# Reshaping a minibinder against a BrnT family toxin

The starting design was a helical minibinder of 69 residues, aimed at a BrnT family toxin from Spirochaetales. All structures and binding outcomes here came from computation, and none was measured.

Target sequence: MRLDGIDWDDEKNATNKRLHHVDFEDAQYIFWDGNRLEREDKSEGNTSGEERWQTLGMVGKTLFVVYAERGNAKRIITARIATKKERRSYNGYYQIEGEGWTKAT

Starting binder: MEPEEFLKLFLEAVKKMSPEEKKEQGRQLKHHVELIERILKKGNEKEKKAAMKFALLQFPKFAKEVKSR

Predicted structure:
Amino acid sequence: MRLDGIDWDDEKNATNKRLHHVDFEDAQYIFWDGNRLEREDKSEGNTSGEERWQTLGMVGKTLFVVYAERGNAKRIITARIATKKERRSYNGYYQIEGEGWTKAT
Amino acid sequence: MEPEEFLKLFLEAVKKMSPEEKKEQGRQLKHHVELIERILKKGNEKEKKAAMKFALLQFPKFAKEVKSR
């Protein structure tokens, strides 16, 4: 069951489950974490103007999720367990703001 | 399980949380409990199902207790 305003490609979810062992159906709850960190994904991936975001948030464990803004929806592209460095950023090491993270509030 | 029964079990489990469990949840604990409780009381059917799923994902020990019933 997908939350309102959240979407994804079922084949990408199948690939993500195989590679990262994270189901987008679970990862979508990262947006319920009011303390999640976000930053714009400025890597070249989509020249059609698609805006992508990286998110660190907690759903049982700290997850790293990449999503695209598409009109009135967020489309999940990848989801995985956060690295040790990413967990440190999430856990409030504010001197790491040079990594570009901002609080979603 | 019905949302009202789920909420009762969830709040009882939160009261029983060990110090280690509270530490693992971190600073989000209060906010997550309040969010789940609010939705299970006042949400529509879809939102209540989502809140129950979230509670099971976010609180693994509680999830094991629910599944053993």

The binder sat with its third and fourth helices against the toxin. Its L35, I39, A50, A51 and F54 gathered around target W32, while A50, K53, F54 and L57 lined target Y29. Binder K46 and K53 formed salt bridges with target D4 and D26 respectively, and binder R27 and Q28 reached target Y90.

Each step tested one mutation on the current lead, the best design up to that point.

## The helix 4 face and the end of helix 2

In the presence of F54N, predicted binding appeared unaffected, so the starting design stayed. The smaller, polar asparagine still rested against target Y29 and W32, suggesting that an aromatic ring was not essential here.

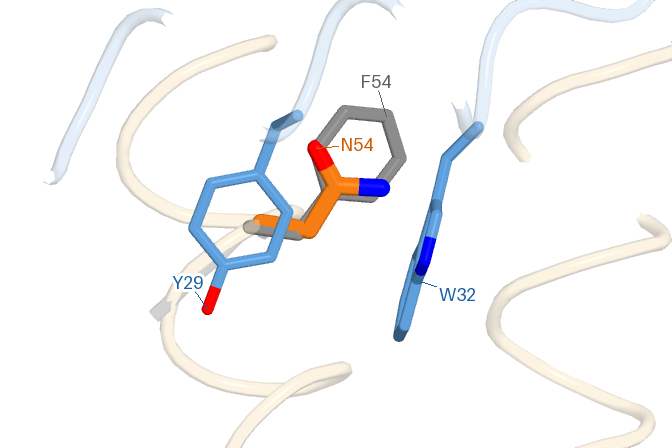
F54N beside target Y29 and W32, with the old side chain in gray, the new one in orange and target residues in blue. Dashes in these pictures mark polar contacts in a single prediction; the text counts only contacts that most of the models share.

With the starting design as the baseline, E24Q left predicted affinity level and was set aside. Both side chains on helix 2 only grazed target M58, so the charge probably had little to do.

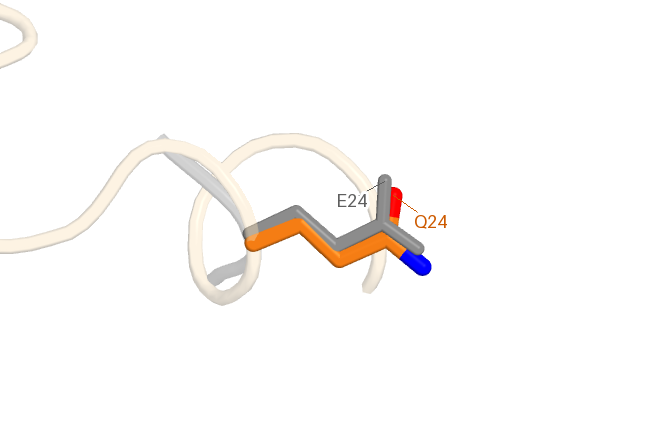
E24Q, with no target residue close enough to draw.

My guess from the prediction was that L57E greatly weakened binding, and it was dropped. The leucine had nestled among target D26, Y29 and V59; with glutamate, no reliable bound arrangement emerged. Burying an acid near another acid was probably costly.

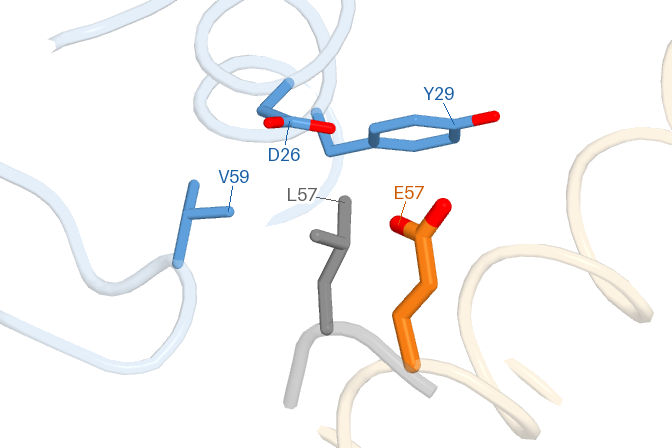
L57E with target D26, Y29 and V59.

## Helix 3 and the flanks

The H31Q variant was a keeper, predicted to bind better, and became the current lead. Histidine had brushed target N35, while glutamine lightly met D33 and G34 as well. Binder Q58 also settled against target V59. These faint changes did not clearly explain the gain.

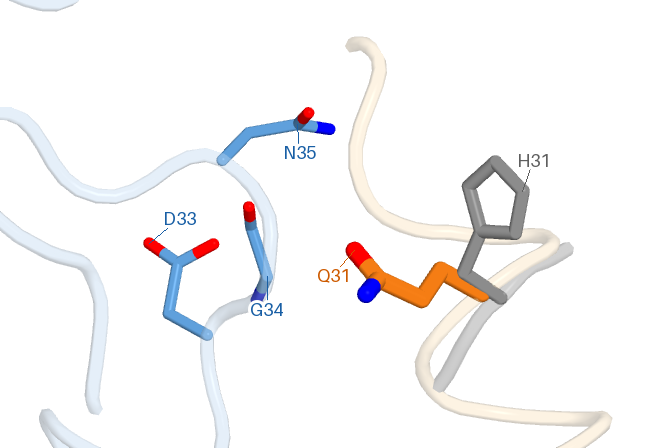
H31Q with target D33, G34 and N35.

Relative to the current lead, K23A did not alter the predicted association and was not kept. Neither lysine nor alanine at this helix 2 position made lasting contact with the toxin.

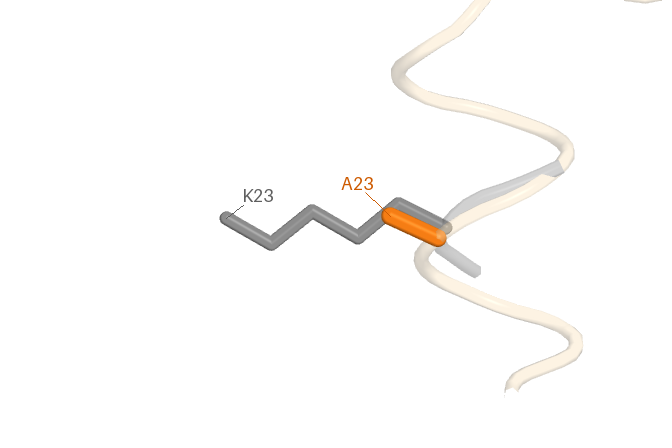
K23A, with no target residue near enough to show.

In the presence of L56M, modelled binding appeared unchanged, and leucine stayed. Although on helix 4, neither side chain consistently engaged the target.

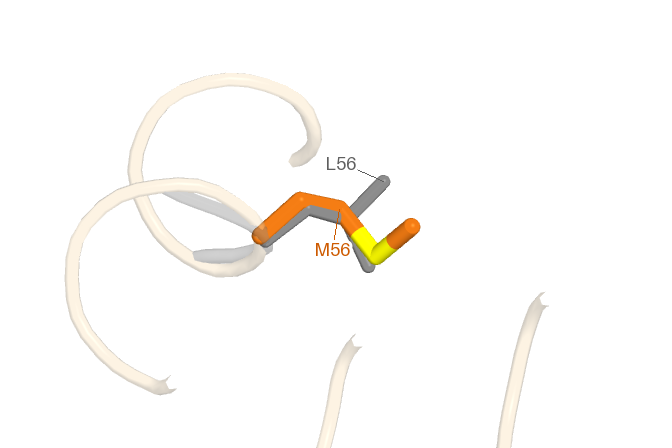
L56M, with no target residue within drawing range.

## The aromatic patch and the neighboring loop

Against the current lead, A51I sharply lowered predicted affinity and was discarded. The helix 4 alanine had sat by target W32, and the isoleucine variant could not be placed on the toxin with confidence. The branched side chain probably needed more room than the tryptophan allowed.

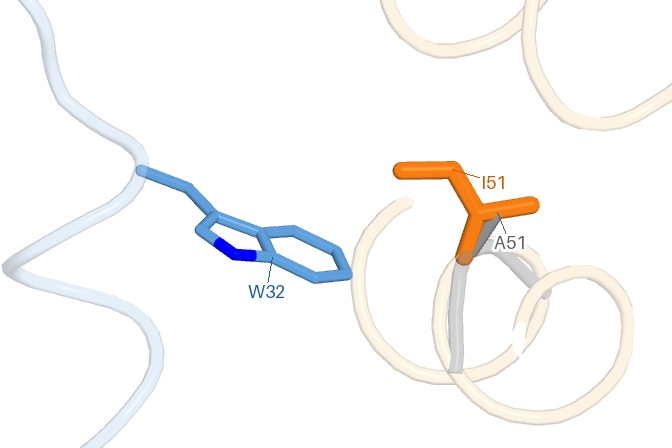
A51I beside target W32.

Going by the model, my guess was that L57K severely weakened binding, so it went too. Leucine's contacts with target D26, Y29 and V59 gave way to an uncertain complex. With both charges faring badly, the likely problem was the loss of a hydrophobic side chain in a sheltered spot.

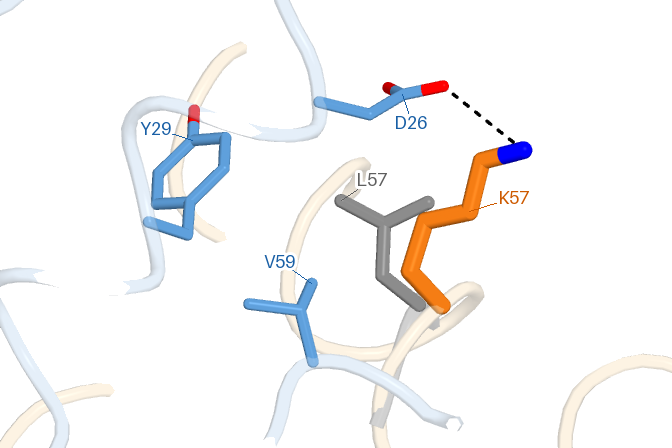
L57K with target D26, Y29 and V59.

The Q28G variant was predicted to bind better and became the current lead. This helix 3 glutamine had hydrogen-bonded to target D33 and Y90 and leaned on N35, which glycine merely skimmed. However, binder Q31 gained a hydrogen bond to the backbone of target W32, and binder H32 gained one to D33. Removing the side chain may have let its neighbors settle in, even though binder R27 came near the like-charged target K103.

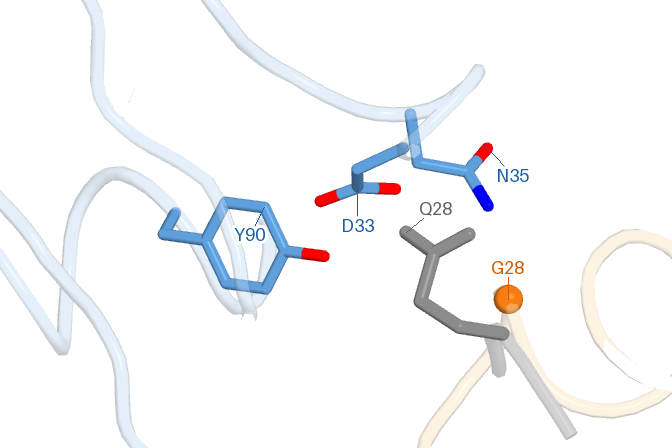
Q28G with target D33, N35 and Y90.

Relative to the current lead, F54W greatly weakened the predicted association and was rejected. Tryptophan still met target Y29 and W32, but binder Q31 traded its bond to the W32 backbone for one to N35, and binder K46 lost its bond to the backbone of target R2. Since the smaller asparagine had been tolerated, excess bulk was the likely cause.

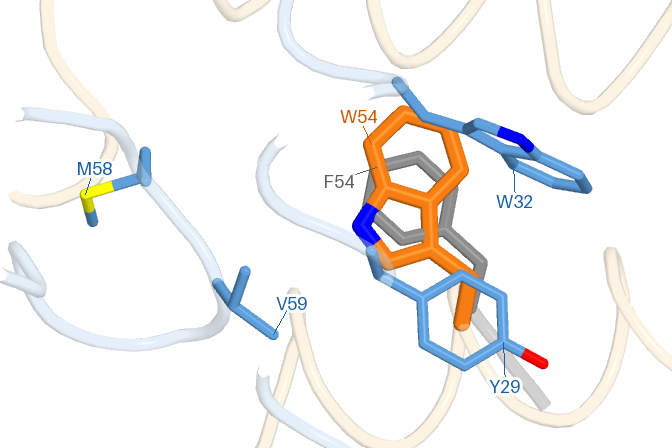
F54W with target Y29, W32, M58 and V59.

In the presence of H32Y, predicted binding appeared enhanced, making this the current lead. On helix 3, tyrosine kept histidine's hydrogen bond and close contact with target D33. Binder Q58 gained hydrogen bonds to the backbone of target M58 and V59, so the larger ring may have helped indirectly, by adjusting how the binder sat.

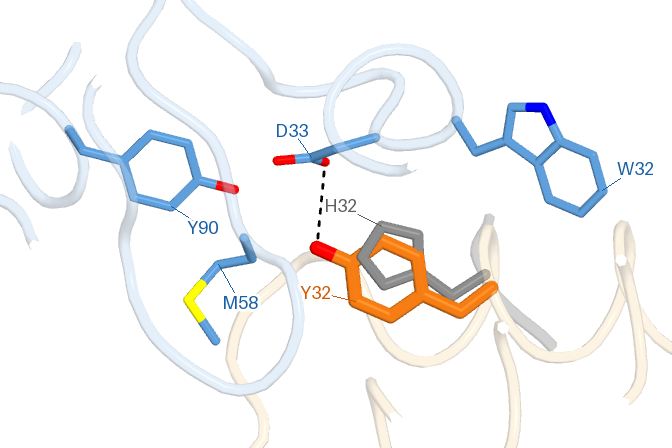
Binder H32Y with target W32, D33, M58 and Y90.

## Around target Y29, W32 and the N-terminus

With the current lead as the baseline, K53T held predicted affinity steady and was not adopted. Threonine gave up lysine's salt bridges to target E25 and D26 but still touched Y29. Binder Y32 gained a hydrogen bond to target Y90. Either that compensated, or the salt bridges contributed little, as often happens near solvent.

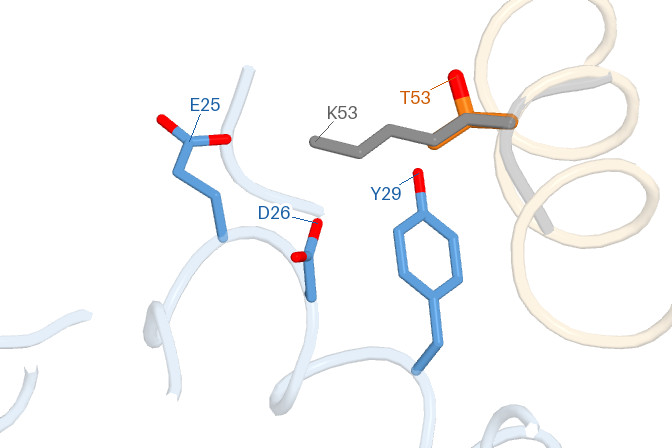
K53T with target E25, D26 and Y29.

My reading of the prediction was that A50F left binding unchanged, so alanine stayed. Phenylalanine kept the backbone hydrogen bond to target Y29 and the contacts with Y29 and W32, and also reached M1, R2 and L3. But binder K46 lost its hold on target M1 and R2, so the ring may simply have replaced existing contacts.

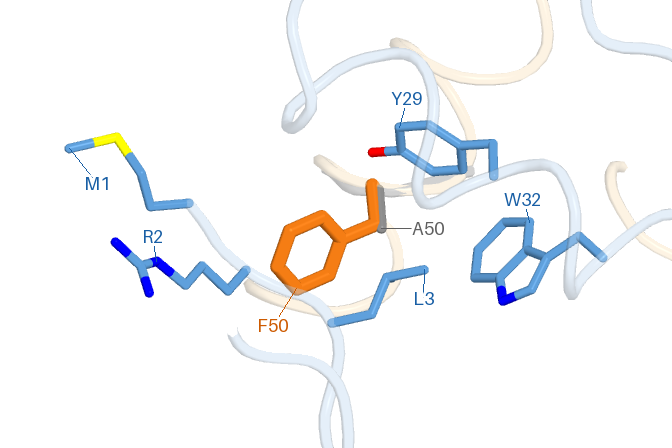
A50F with target M1, R2, L3, Y29 and W32.

The Q31H variant brought no predicted gain or loss, and glutamine remained. Histidine made the same hydrogen bonds to the backbone of target W32 and G34. Glutamine's earlier advantage had thus faded, perhaps because binder positions 28 and 32 had since changed.

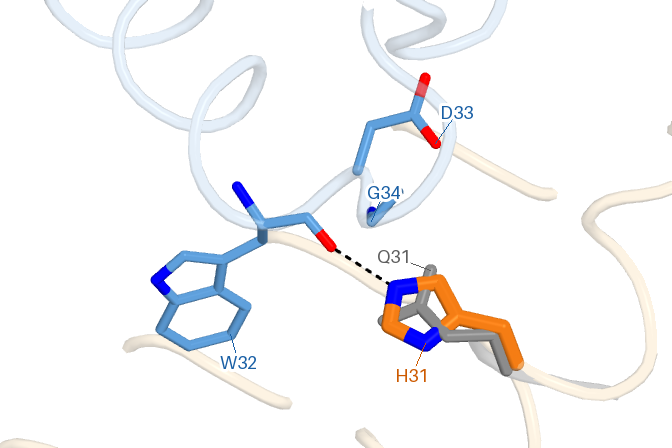
Q31H with target W32, D33 and G34.

Relative to the current lead, A51V weakened the predicted association and was dropped. Valine pressed against target W32, which alanine by now only grazed, while binder Q31 and K46 lost bonds to the target backbone and binder A50 lost its packing against Y29. As with isoleucine, added bulk seemed to disturb the fit.

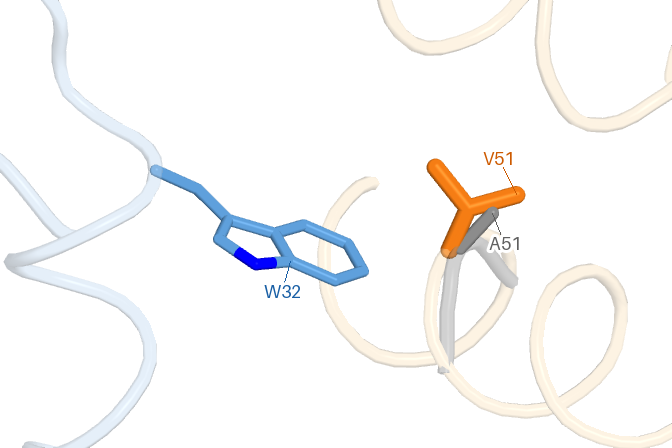
A51V beside target W32.

In the presence of K46R, computed binding appeared unaffected, and lysine stayed. Arginine reproduced the contact with target M1, the hydrogen bond to the R2 backbone and the salt bridge with D4. Either long, positive side chain seemed to suit this spot.

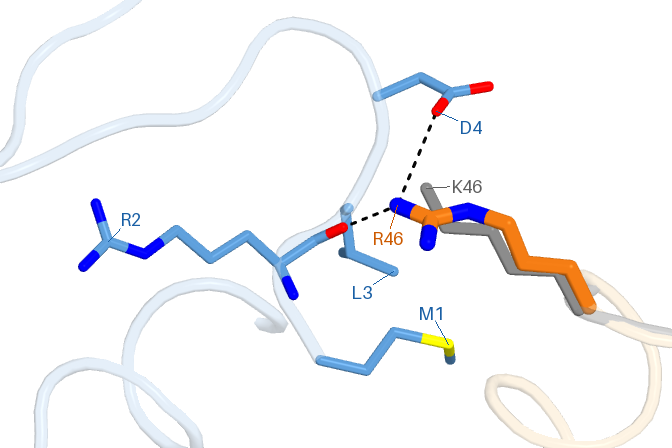
K46R with target M1, R2, L3 and D4.

Compared with the current lead, Q31L kept predicted affinity at baseline and was passed over. Leucine lost the hydrogen bonds to the backbone of target W32 and G34 and only brushed N35. Those bonds appeared dispensable, although a new one between binder Y32 and target Y90 may have offset them.

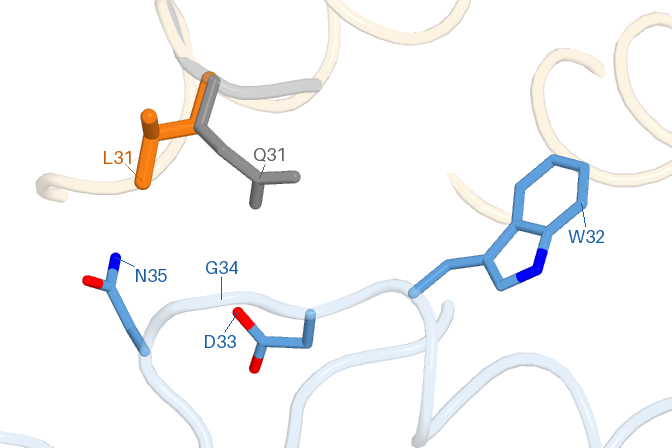
Q31L with target W32, D33, G34 and N35.

My guess from the model was that I39L left binding as it was, so it was not carried forward. Both hydrophobic side chains on helix 3 lay against target W32. Binder Q58 lost its bonds to the backbone of target M58 and V59 without evident cost, which cautioned against crediting them alone for the H32Y gain.

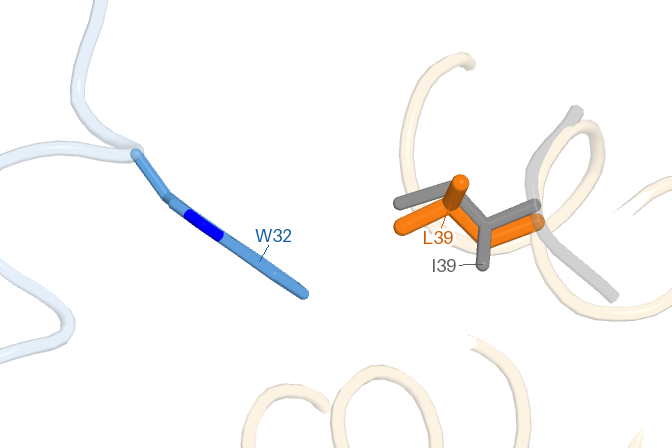
I39L beside target W32.

The A50S variant was another predicted tie, leaving the current lead in place. Serine preserved the contacts with target Y29 and W32. The hydrogen bond to Y29 came from the binder's backbone, which may explain why such different side chains were accepted here.

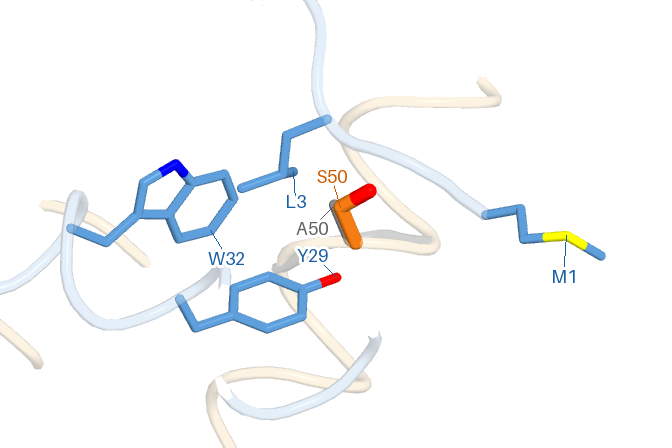
A50S with target M1, L3, Y29 and W32.

## What this target wants from a binder

The best design carried Q28G, H31Q and H32Y. It was predicted to bind far better than the start, with a confidently modelled interface.

Final binder: MEPEEFLKLFLEAVKKMSPEEKKEQGRGLKQYVELIERILKKGNEKEKKAAMKFALLQFPKFAKEVKSR

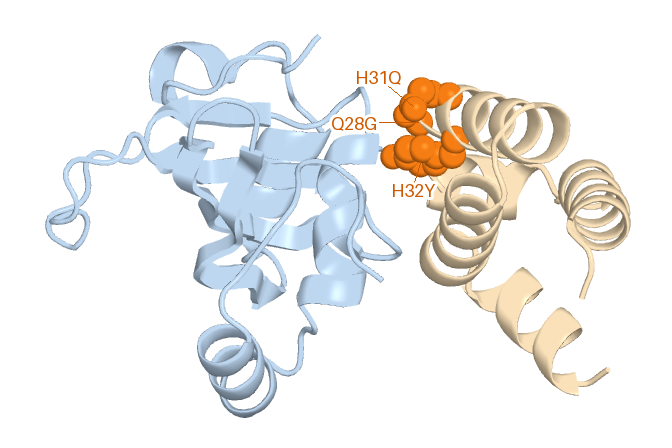
The final complex, with the target in pale blue, the binder in pale orange and side chains that differ from the start as orange spheres.

The predictions favored a snug, largely hydrophobic surface over target Y29, W32 and V59, supplied by binder L35, I39, A50, F54 and L57. Leucine at 57 was strongly preferred to either charge. Position 51 favored alanine over valine or isoleucine, and 54 accepted phenylalanine or asparagine but not tryptophan. Position 39 took isoleucine or leucine, and 50 tolerated both small and aromatic side chains.

The gains all came from helix 3, facing the target loop from D33 to N35. There the predictions favored glycine at binder position 28 and tyrosine at 32. With those in place, glutamine, histidine and leucine served about equally at 31.

Around the rim, lysine or arginine at binder position 46 paired with target D4, while the charge at 53 appeared optional. Binder R27 and Q58 hydrogen-bonded to the target backbone but were never varied, and the mutations at 23, 24 and 56 made little difference. Above all, the predictions favored avoiding charge at 57 and extra bulk at 51 and 54.